The target is a GIY-YIG domain-containing protein: MVTAEKTAKSWWLYIVECADNSLYTGITNDIERRMAKHNEGTASRYTRARTPVKLVYREPHPDRSSASRRELEVKRLARDEKLALISAGARRAKRKYSPRETDKATP

The starting design is a 75-residue minibinder: MIKLKKKELEKIIKEMRKLAKEIDKFLIKKGWEMYAFEVGVKGKKNNMAEIVMYFKKKNTNEYVQVSIYEPFKLI

Folding the sequences together gives this model.
């Protein structure tokens, strides 16, 4: 059995939802490590103040450049557009449900 | 604390991304590889723009985090 430690690492674009319902966007080639660090409160100033955080969206990319271009696109989205993206991703993984909701605090 | 209109905030974030690219290039030359890049803007309690880059030094378990950060008030 060969573990794919570093051989074909995919990059991911991801969105986390913080405890205050704000959304934080990033890219990584090690999504499990990033989520663990976020929840330890050691990842960033922004998320340290807003733990726990929840991974609510991810999409794979073949390399860092592709993920970076996507991050720029996602960063320009308004909050409700990001929520729509999250909902579409949930439909691909399982049954989906809600469109954008007002139960989340919006800045 | 800088008071910013939304358009000015977008410009500041663009400048922060340019600086992040320079830092990335520098650390790559020193043997580091970026494995994550994150951007956070504005929370309900703390108005802040932050870019964080996460690096691992090749063939080691050494990690470094570099943050570019700007507190602000949106007007």
């Amino acid at each position: 059995m060969v573990t794919a430690e570093k051989t074909a690492k995919s990059w991911w674009l991801y969105i986390v939802e913080c405890a205050d319902n704000s959304l934080y966007t990033g890219i990584t080639n090690d999504i499990e490590r990033r989520m663990a660090k976020h929840n330890e409160g050691t990842a960033s100033r922004y998320t340290r103040a807003r733990t726990p955080v929840k991974l609510v969206y991810r999409e794979p990319h073949p390399d860092r450049s592709s993920a970076s271009r996507r991050e720029l696109e996602v960063k320009r989205l308004a909050r409700d557009e990001k929520l729509a993206l999250i909902s579409a991703g949930a439909r691909r993984a399982k049954r989906k449900y809600s469109p954008r909701e007002t139960d989340k605090a919006t800045p | 604390m800088i008071k910013l209109k939304k358009k000015e905030l977008e410009k500041i974030i663009k400048e922060m991304r340019k600086l992040a690219k320079e830092i990335d290039k520098f650390l790559i030359k020193k043997g580091w590889e970026m494995y994550a890049f994150e951007v956070g803007v504005k929370g309900k309690k703390n108005n802040m723009a932050e870019i964080v880059m996460y690096f691992k030094k090749k063939n080691t378990n050494e990690y470094v985090q570099v943050s570019i950060y700007e507190p602000f008030k949106l007007i």

The site centers on an exposed target strand. The binder's first strand pairs with it, with Y35, F37 and V39 making backbone hydrogen bonds to target N29, I27 and T25. The binder's sheet also meets target R33, R34, H38, R45 and Y46, while its helix forms salt bridges with target R64 and E71. Nothing here is measured in a lab: both the structures and the effects of mutations are computed.

## Variant 1: two leucines

V39L with E50L is predicted to be tolerated but brings no gain, so the starting sequence remains the working design. Binder L39 keeps valine's backbone pairing with target T25 and its contact with K75. On the binder's second strand, L50 gives up glutamate's hydrogen bonds to the backbone of target R45 and Y46 and only grazes the surface. Those bonds seem dispensable, although a new salt bridge from binder K42 to target D20 may compensate.

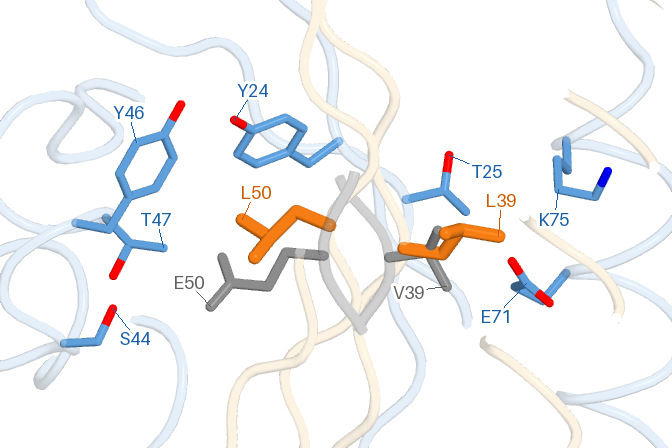
V39L and E50L near target T25, Y46 and K75, with old side chains gray, new ones orange and target residues blue. Each close-up shows one of several predicted models, with close polar atoms joined by dashes; the text goes by what most predictions agree on, which may be fewer bonds.

## Variant 2: a histidine and two aspartates

The calculation strongly disfavors R17H, M34D and V41D together, and gives no reliable bound arrangement. In the working design, binder R17 pairs with target E71, while M34 and V41 rest against target R64 and K75. Acids might look suitable beside those basic residues, but the contacts may depend on nonpolar packing that aspartate cannot supply.

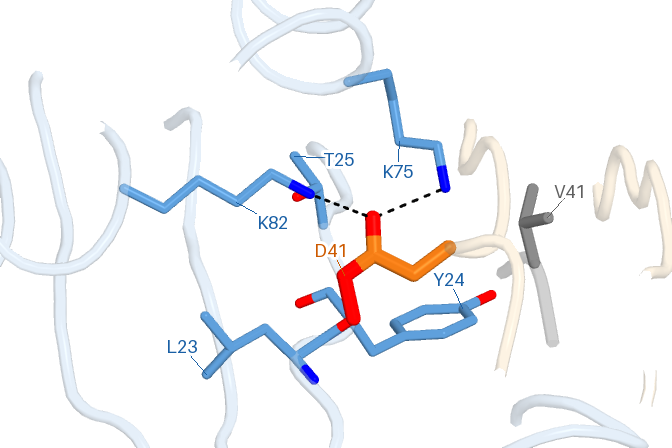
V41D beside target Y24, T25 and K75.

## Variant 3: along the first strand

Y35V, E38M and G40V are predicted to be very damaging, leaving the binder's placement uncertain. Binder E38 normally hydrogen-bonds to target Y14 and H38 and forms a salt bridge with R34, a network methionine cannot reproduce. The valines also replace a tyrosine touching target R33 and a glycine near target Y24, so the blame cannot be assigned.

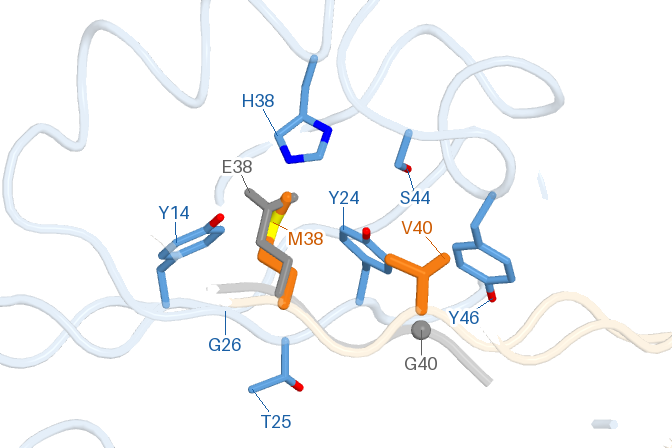
E38M and G40V overlaid on the working design's pose, near target Y14, Y24 and H38.

## Variant 4: redistributing bulk

Combining A36G, V39F and Y54L is heavily disfavored. Binder A36 and Y54 both lie against target R34 beforehand, with the tyrosine also hydrogen-bonding to it. Trimming them may leave that arginine unsupported, and phenylalanine may crowd target K75, but there is no trustworthy complex to check.

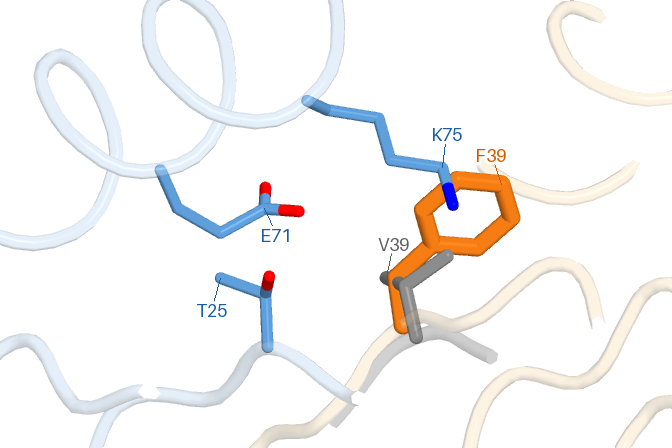
V39F superimposed on the earlier pose, with target T25, E71 and K75.

## Variant 5: helix, strand and loop

L27F, A36G and K42R are predicted to do severe damage, with no dependable docking. Binder L27 has no steady target contact, and K42 bonds to target Y46 through its backbone, which arginine could also do. A36G is a plausible suspect, since glycine removes the methyl against target T28 and R34 and tends to destabilize strands.

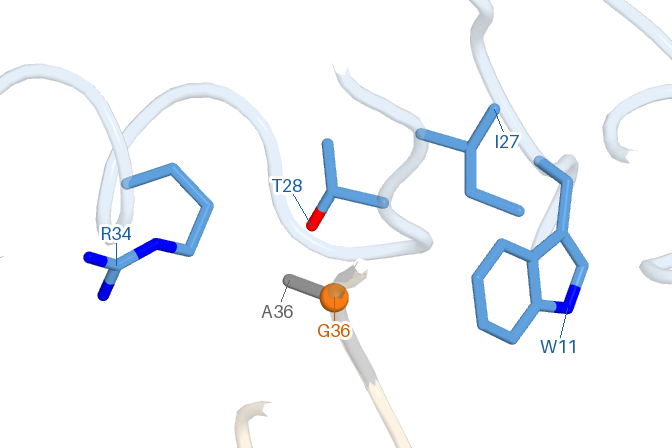
A36G placed on the earlier pose, near target T28 and R34.

## Variant 6: moving a charge

E38Q plus G43D is strongly disfavored, and no clear binding mode emerges. Glutamine keeps the reach of binder E38 but lacks the charge for its salt bridge with target R34. That may explain the loss, though aspartate also replaces a flexible loop glycine and puts an acid near target D20.

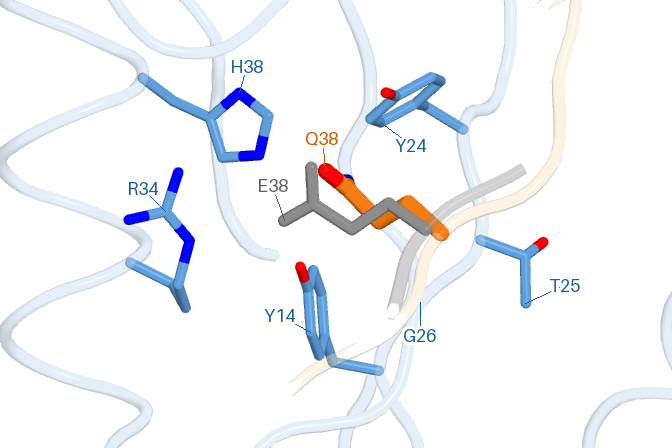
E38Q overlaid on the earlier pose, among target Y14, R34 and H38.

## Variant 7: two hydroxyls and a methionine

The set D24S, F37Y and V52M is predicted to be highly damaging. Serine cannot keep the binder helix's salt bridge to target R64, tyrosine adds polarity where F37 meets target I27, and methionine needs more room than V52 beside target S44. Without a credible complex, any of these remains a possible cause.

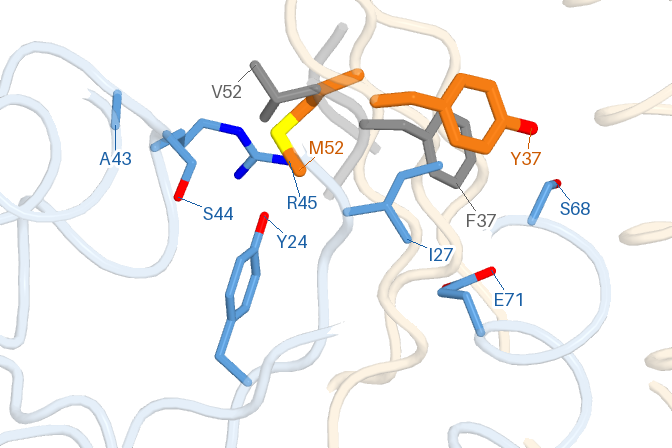
F37Y and V52M with target I27, S44 and R45.

## Variant 8: exchanging tyrosines

R17Y, Y35D and Y69Q come out as neutral in the calculation, so the working design stays. Binder Y17 replaces the salt bridge to target E71 with a hydrogen bond and lies against L72 and K75. Binder Q69 hydrogen-bonds to target R45 where tyrosine packed against it.

Binder D35 loses target R33 but keeps its backbone bonds to T28 and N29, suggesting that the main chain matters more here than the ring. The hydrogen bond from binder Y54 to target R34 also disappears.

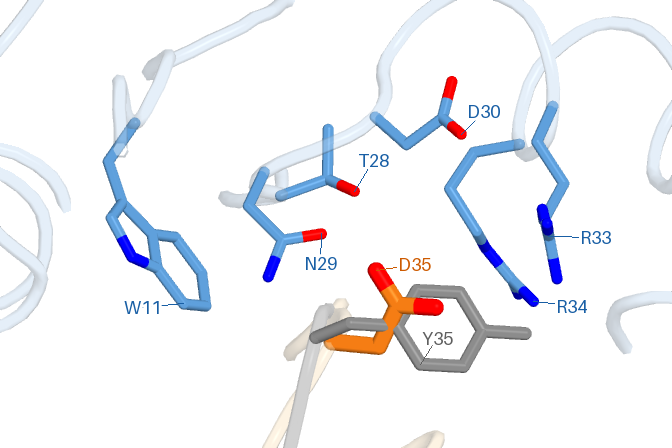
Y35D beside target T28, N29 and R33.

## Variant 9: a more positive surface

D24N, Y35K and Q65M are sharply disfavored, with the docking unresolved. Asparagine removes the charge that pairs with target R64, and lysine brings a positive charge near target R33, where aspartate was tolerated. Poorer charge matching is a reasonable inference, though a contribution from binder position 65, which skims target T42 to S44, cannot be excluded.

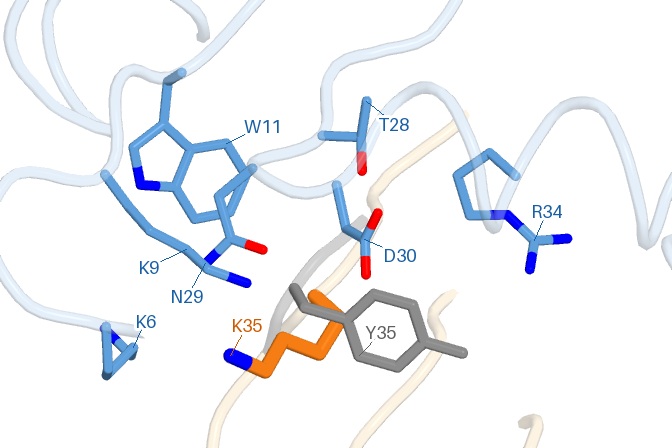
Y35K mapped onto the earlier pose, near target K9, N29 and R34.

## Variant 10: bulky hydrophobic residues

Predicted damage is large for M34F, E38I and V39W, and the binder finds no convincing position. Isoleucine offers nothing to the polar groups of target Y14, R34 and H38 that surround binder E38. The new rings may also fit poorly where M34 and V39 meet target R64 and K75.

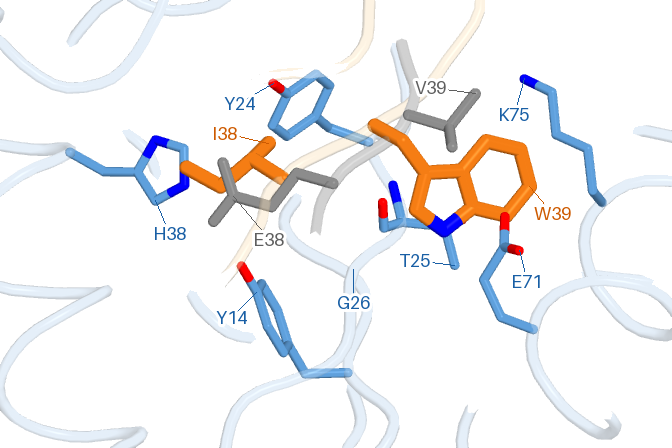
E38I and V39W superimposed on the earlier pose, with target Y14, H38 and K75.

## Variant 11: three charged positions

R17L, E38D and E50P are strongly disfavored as a group, yielding no reliable complex. Leucine cannot form the salt bridge to target E71, and aspartate shortens the acid reaching toward target Y14 and H38. Proline, which lacks a backbone NH, may distort the binder's second strand beside target R45.

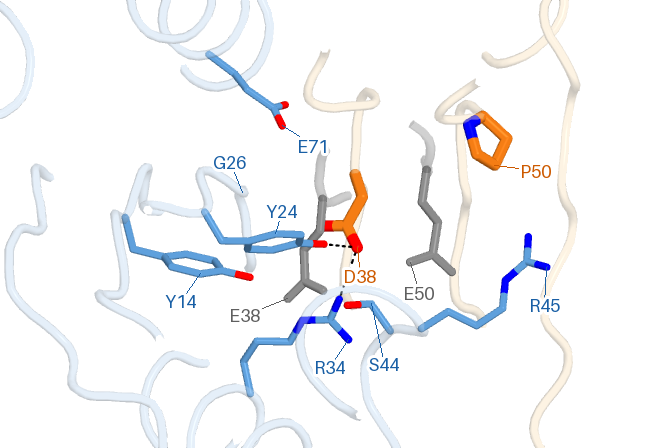
E38D and E50P near target Y14, R34 and R45.

## Variant 12: shorter polar side chains

E38D with E50N is predicted to be very damaging, and the bound geometry is uncertain. Since variant 1 tolerates losing binder E50's bonds to target R45 and Y46, suspicion falls on E38D. Charge alone may not suffice: glutamate's extra methylene probably lets it reach target Y14, R34 and H38 together.

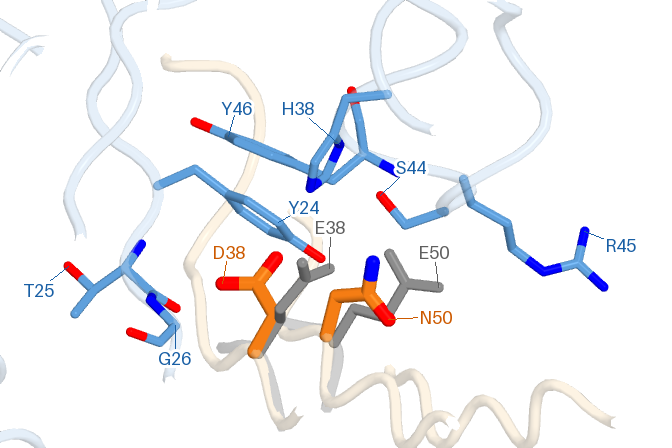
E38D and E50N laid onto the earlier pose, with target H38, R45 and Y46.

## Variant 13: an acid and two aliphatics

The calculation heavily disfavors M34D, V39I and Q65L, and cannot place the binder with confidence. Isoleucine is a modest change beside target K75, and binder Q65 hardly contacts the target. M34D, shared with variant 2, may be the larger problem because it removes the long side chain lying against target R64.

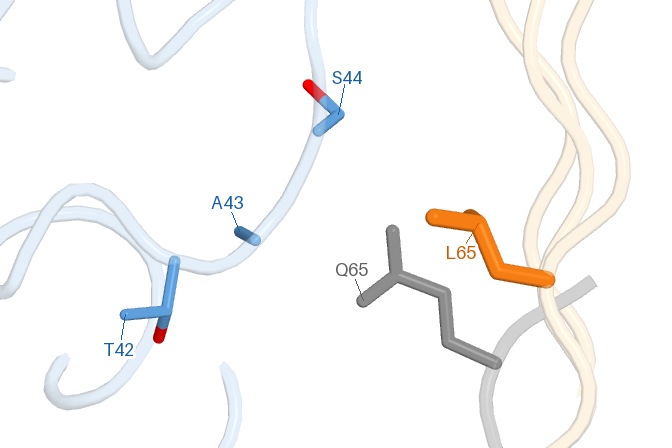
Q65L overlaid on the earlier pose, beside target T42, A43 and S44.

## Variant 14: second and third strands

M53L, F55Y and Q65E are predicted to be advantageous, and all three enter the working design. Binder positions 53 and 55 have no steady target contact before or after, and E65 only brushes target A43. Elsewhere, binder K42 gains packing against target Y46, while Y35 loses its contacts with target R33. These shifts do not clearly explain the gain.

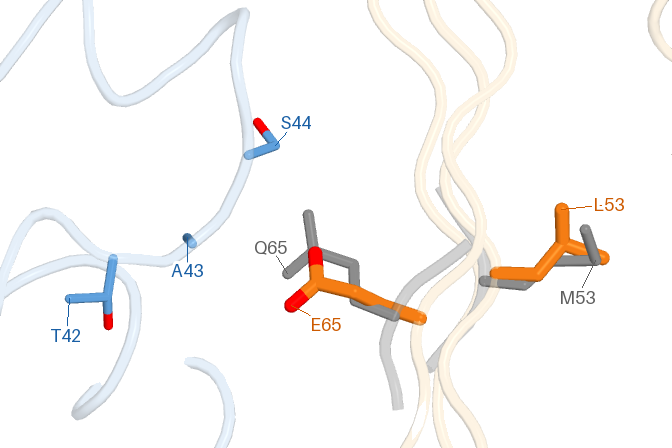
Q65E and M53L with target T42, A43 and S44.

## Variant 15: outside the contact surface

The pair E22K and W32Y is favored by the calculation and carried forward. Neither position, on the binder's helix and first strand respectively, steadily touches the target, so the effect may be indirect. Binder Y35 regains its hydrogen bond to target R33, and the backbones of K42 and K44 bond to target Y46 and D20. Meanwhile, binder V41 and K42 lose packing against target K75 and Y46.

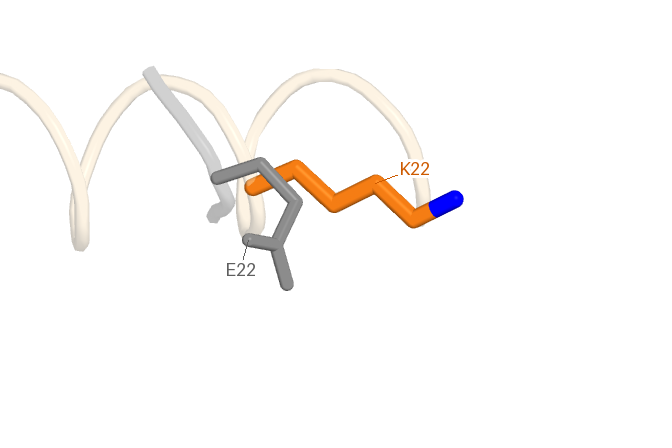
E22K, with no target residue close enough to draw.

## Variant 16: loop and second strand

K42N with Y54L is predicted to be severely damaging relative to the updated working design, leaving no well-defined complex. Binder K42 bonds to target Y46 through its backbone, which asparagine could preserve. Y54L, also present in variant 4, seems the likelier cause. Variant 8 tolerates losing this tyrosine's hydrogen bond to target R34, so its ring may matter more.

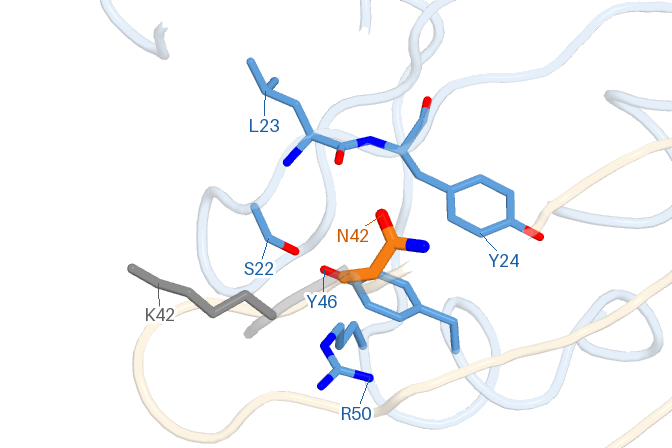
K42N placed on the earlier pose, near target Y24, Y46 and R50.

## Variant 17: a tryptophan and two amides

Together, M34W, K44N and N46Q are strongly disfavored, and their docking is unreliable. Binder K44 and N46 make backbone bonds to target D20 and R50, with K44 also resting against D20. The mutations could reshape that loop, or tryptophan could be too bulky for methionine's place beside target R64.

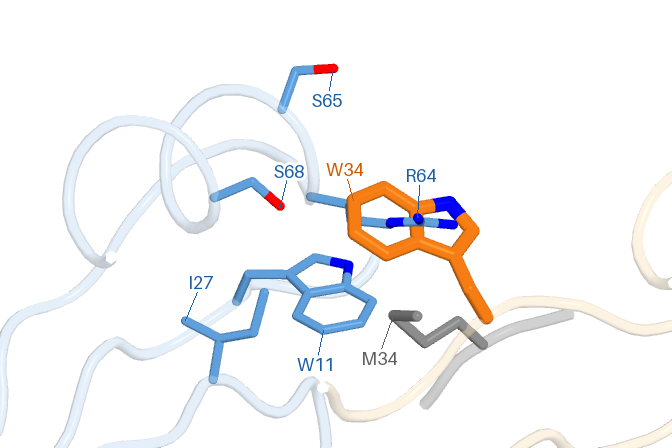
M34W superimposed on the earlier pose, with target W11, I27 and R64.

## Variant 18: three loop positions

K42G, N61D and F72Y are predicted to be advantageous and join the working design. The backbone at binder position 42 now bonds to target R50 instead of Y46, and binder K44 stops packing against target D20. Glycine may let the loop settle more comfortably. Positions 61 and 72 make no steady target contact either way, but could contribute through the binder's own fold.

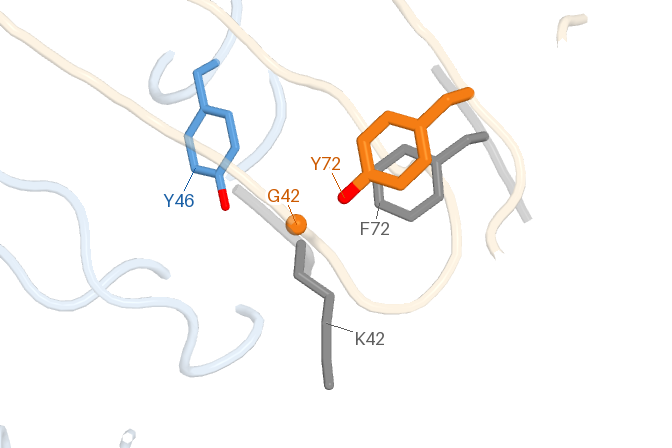
K42G and F72Y with target Y46.

## Variant 19: a more polar first strand

M34D plus V39T is heavily disfavored and is not kept. In the working design, binder M34 nestles against target W11 and R64, while V39 pairs with target T25 through its backbone. Threonine could keep that pairing, so lost methionine packing is the likelier explanation, though no dependable structure confirms it.

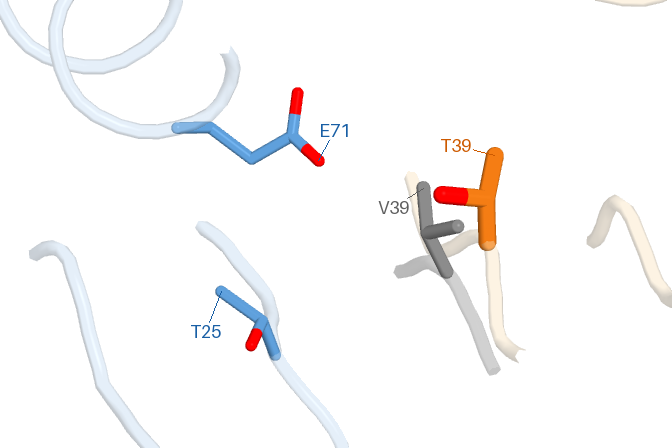
V39T overlaid on the earlier pose, beside target T25 and E71.

## The resulting design

The best design overall comes from variant 18 and carries E22K, W32Y, K42G, M53L, F55Y, N61D, Q65E and F72Y. The calculation favors it far above the start and models its interface with confidence.

Its sequence is: MIKLKKKELEKIIKEMRKLAKKIDKFLIKKGYEMYAFEVGVGGKKNNMAEIVLYYKKKNTDEYVEVSIYEPYKLI

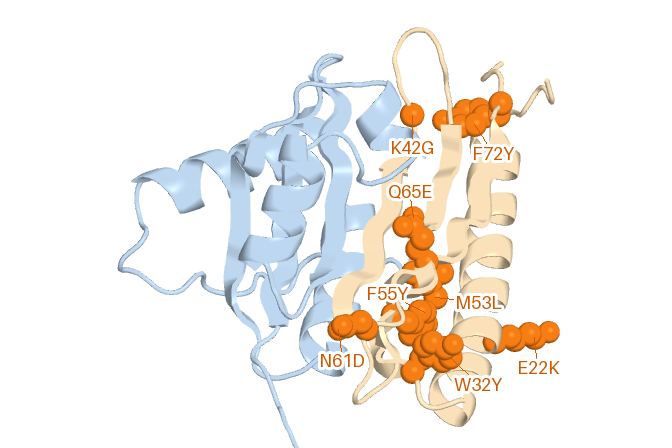
The whole final complex, with the target pale blue, the binder pale orange and side chains that differ from the start as orange spheres.

The predictions favor a binder whose residues 35, 37 and 39 pair backbone to backbone with the target strand, with F37 against target I27. They point to a full-length glutamate at binder position 38 for target Y14, Y24, R34 and H38. They also favor a flexible, nonpolar methionine at 34 against target W11 and R64, alanine at 36 against target T28, and an aromatic residue at 54 against target R34. Every variant altering one of these four side chains is strongly disfavored, as are both that remove binder D24's charge opposite target R64. Mutations always come in groups, however, so each assignment is an inference.

There is some predicted latitude at binder positions 17, 35, 50 and 69, and for leucine at 39. The gains come from sets that leave the central contacts' residues in place and change peripheral ones, including a glycine at loop position 42. The calculations argue against shortening or neutralizing binder E38, putting aspartate or a large ring at 34, trimming 36 or 54, and placing lysine at 35 beside the target's arginines.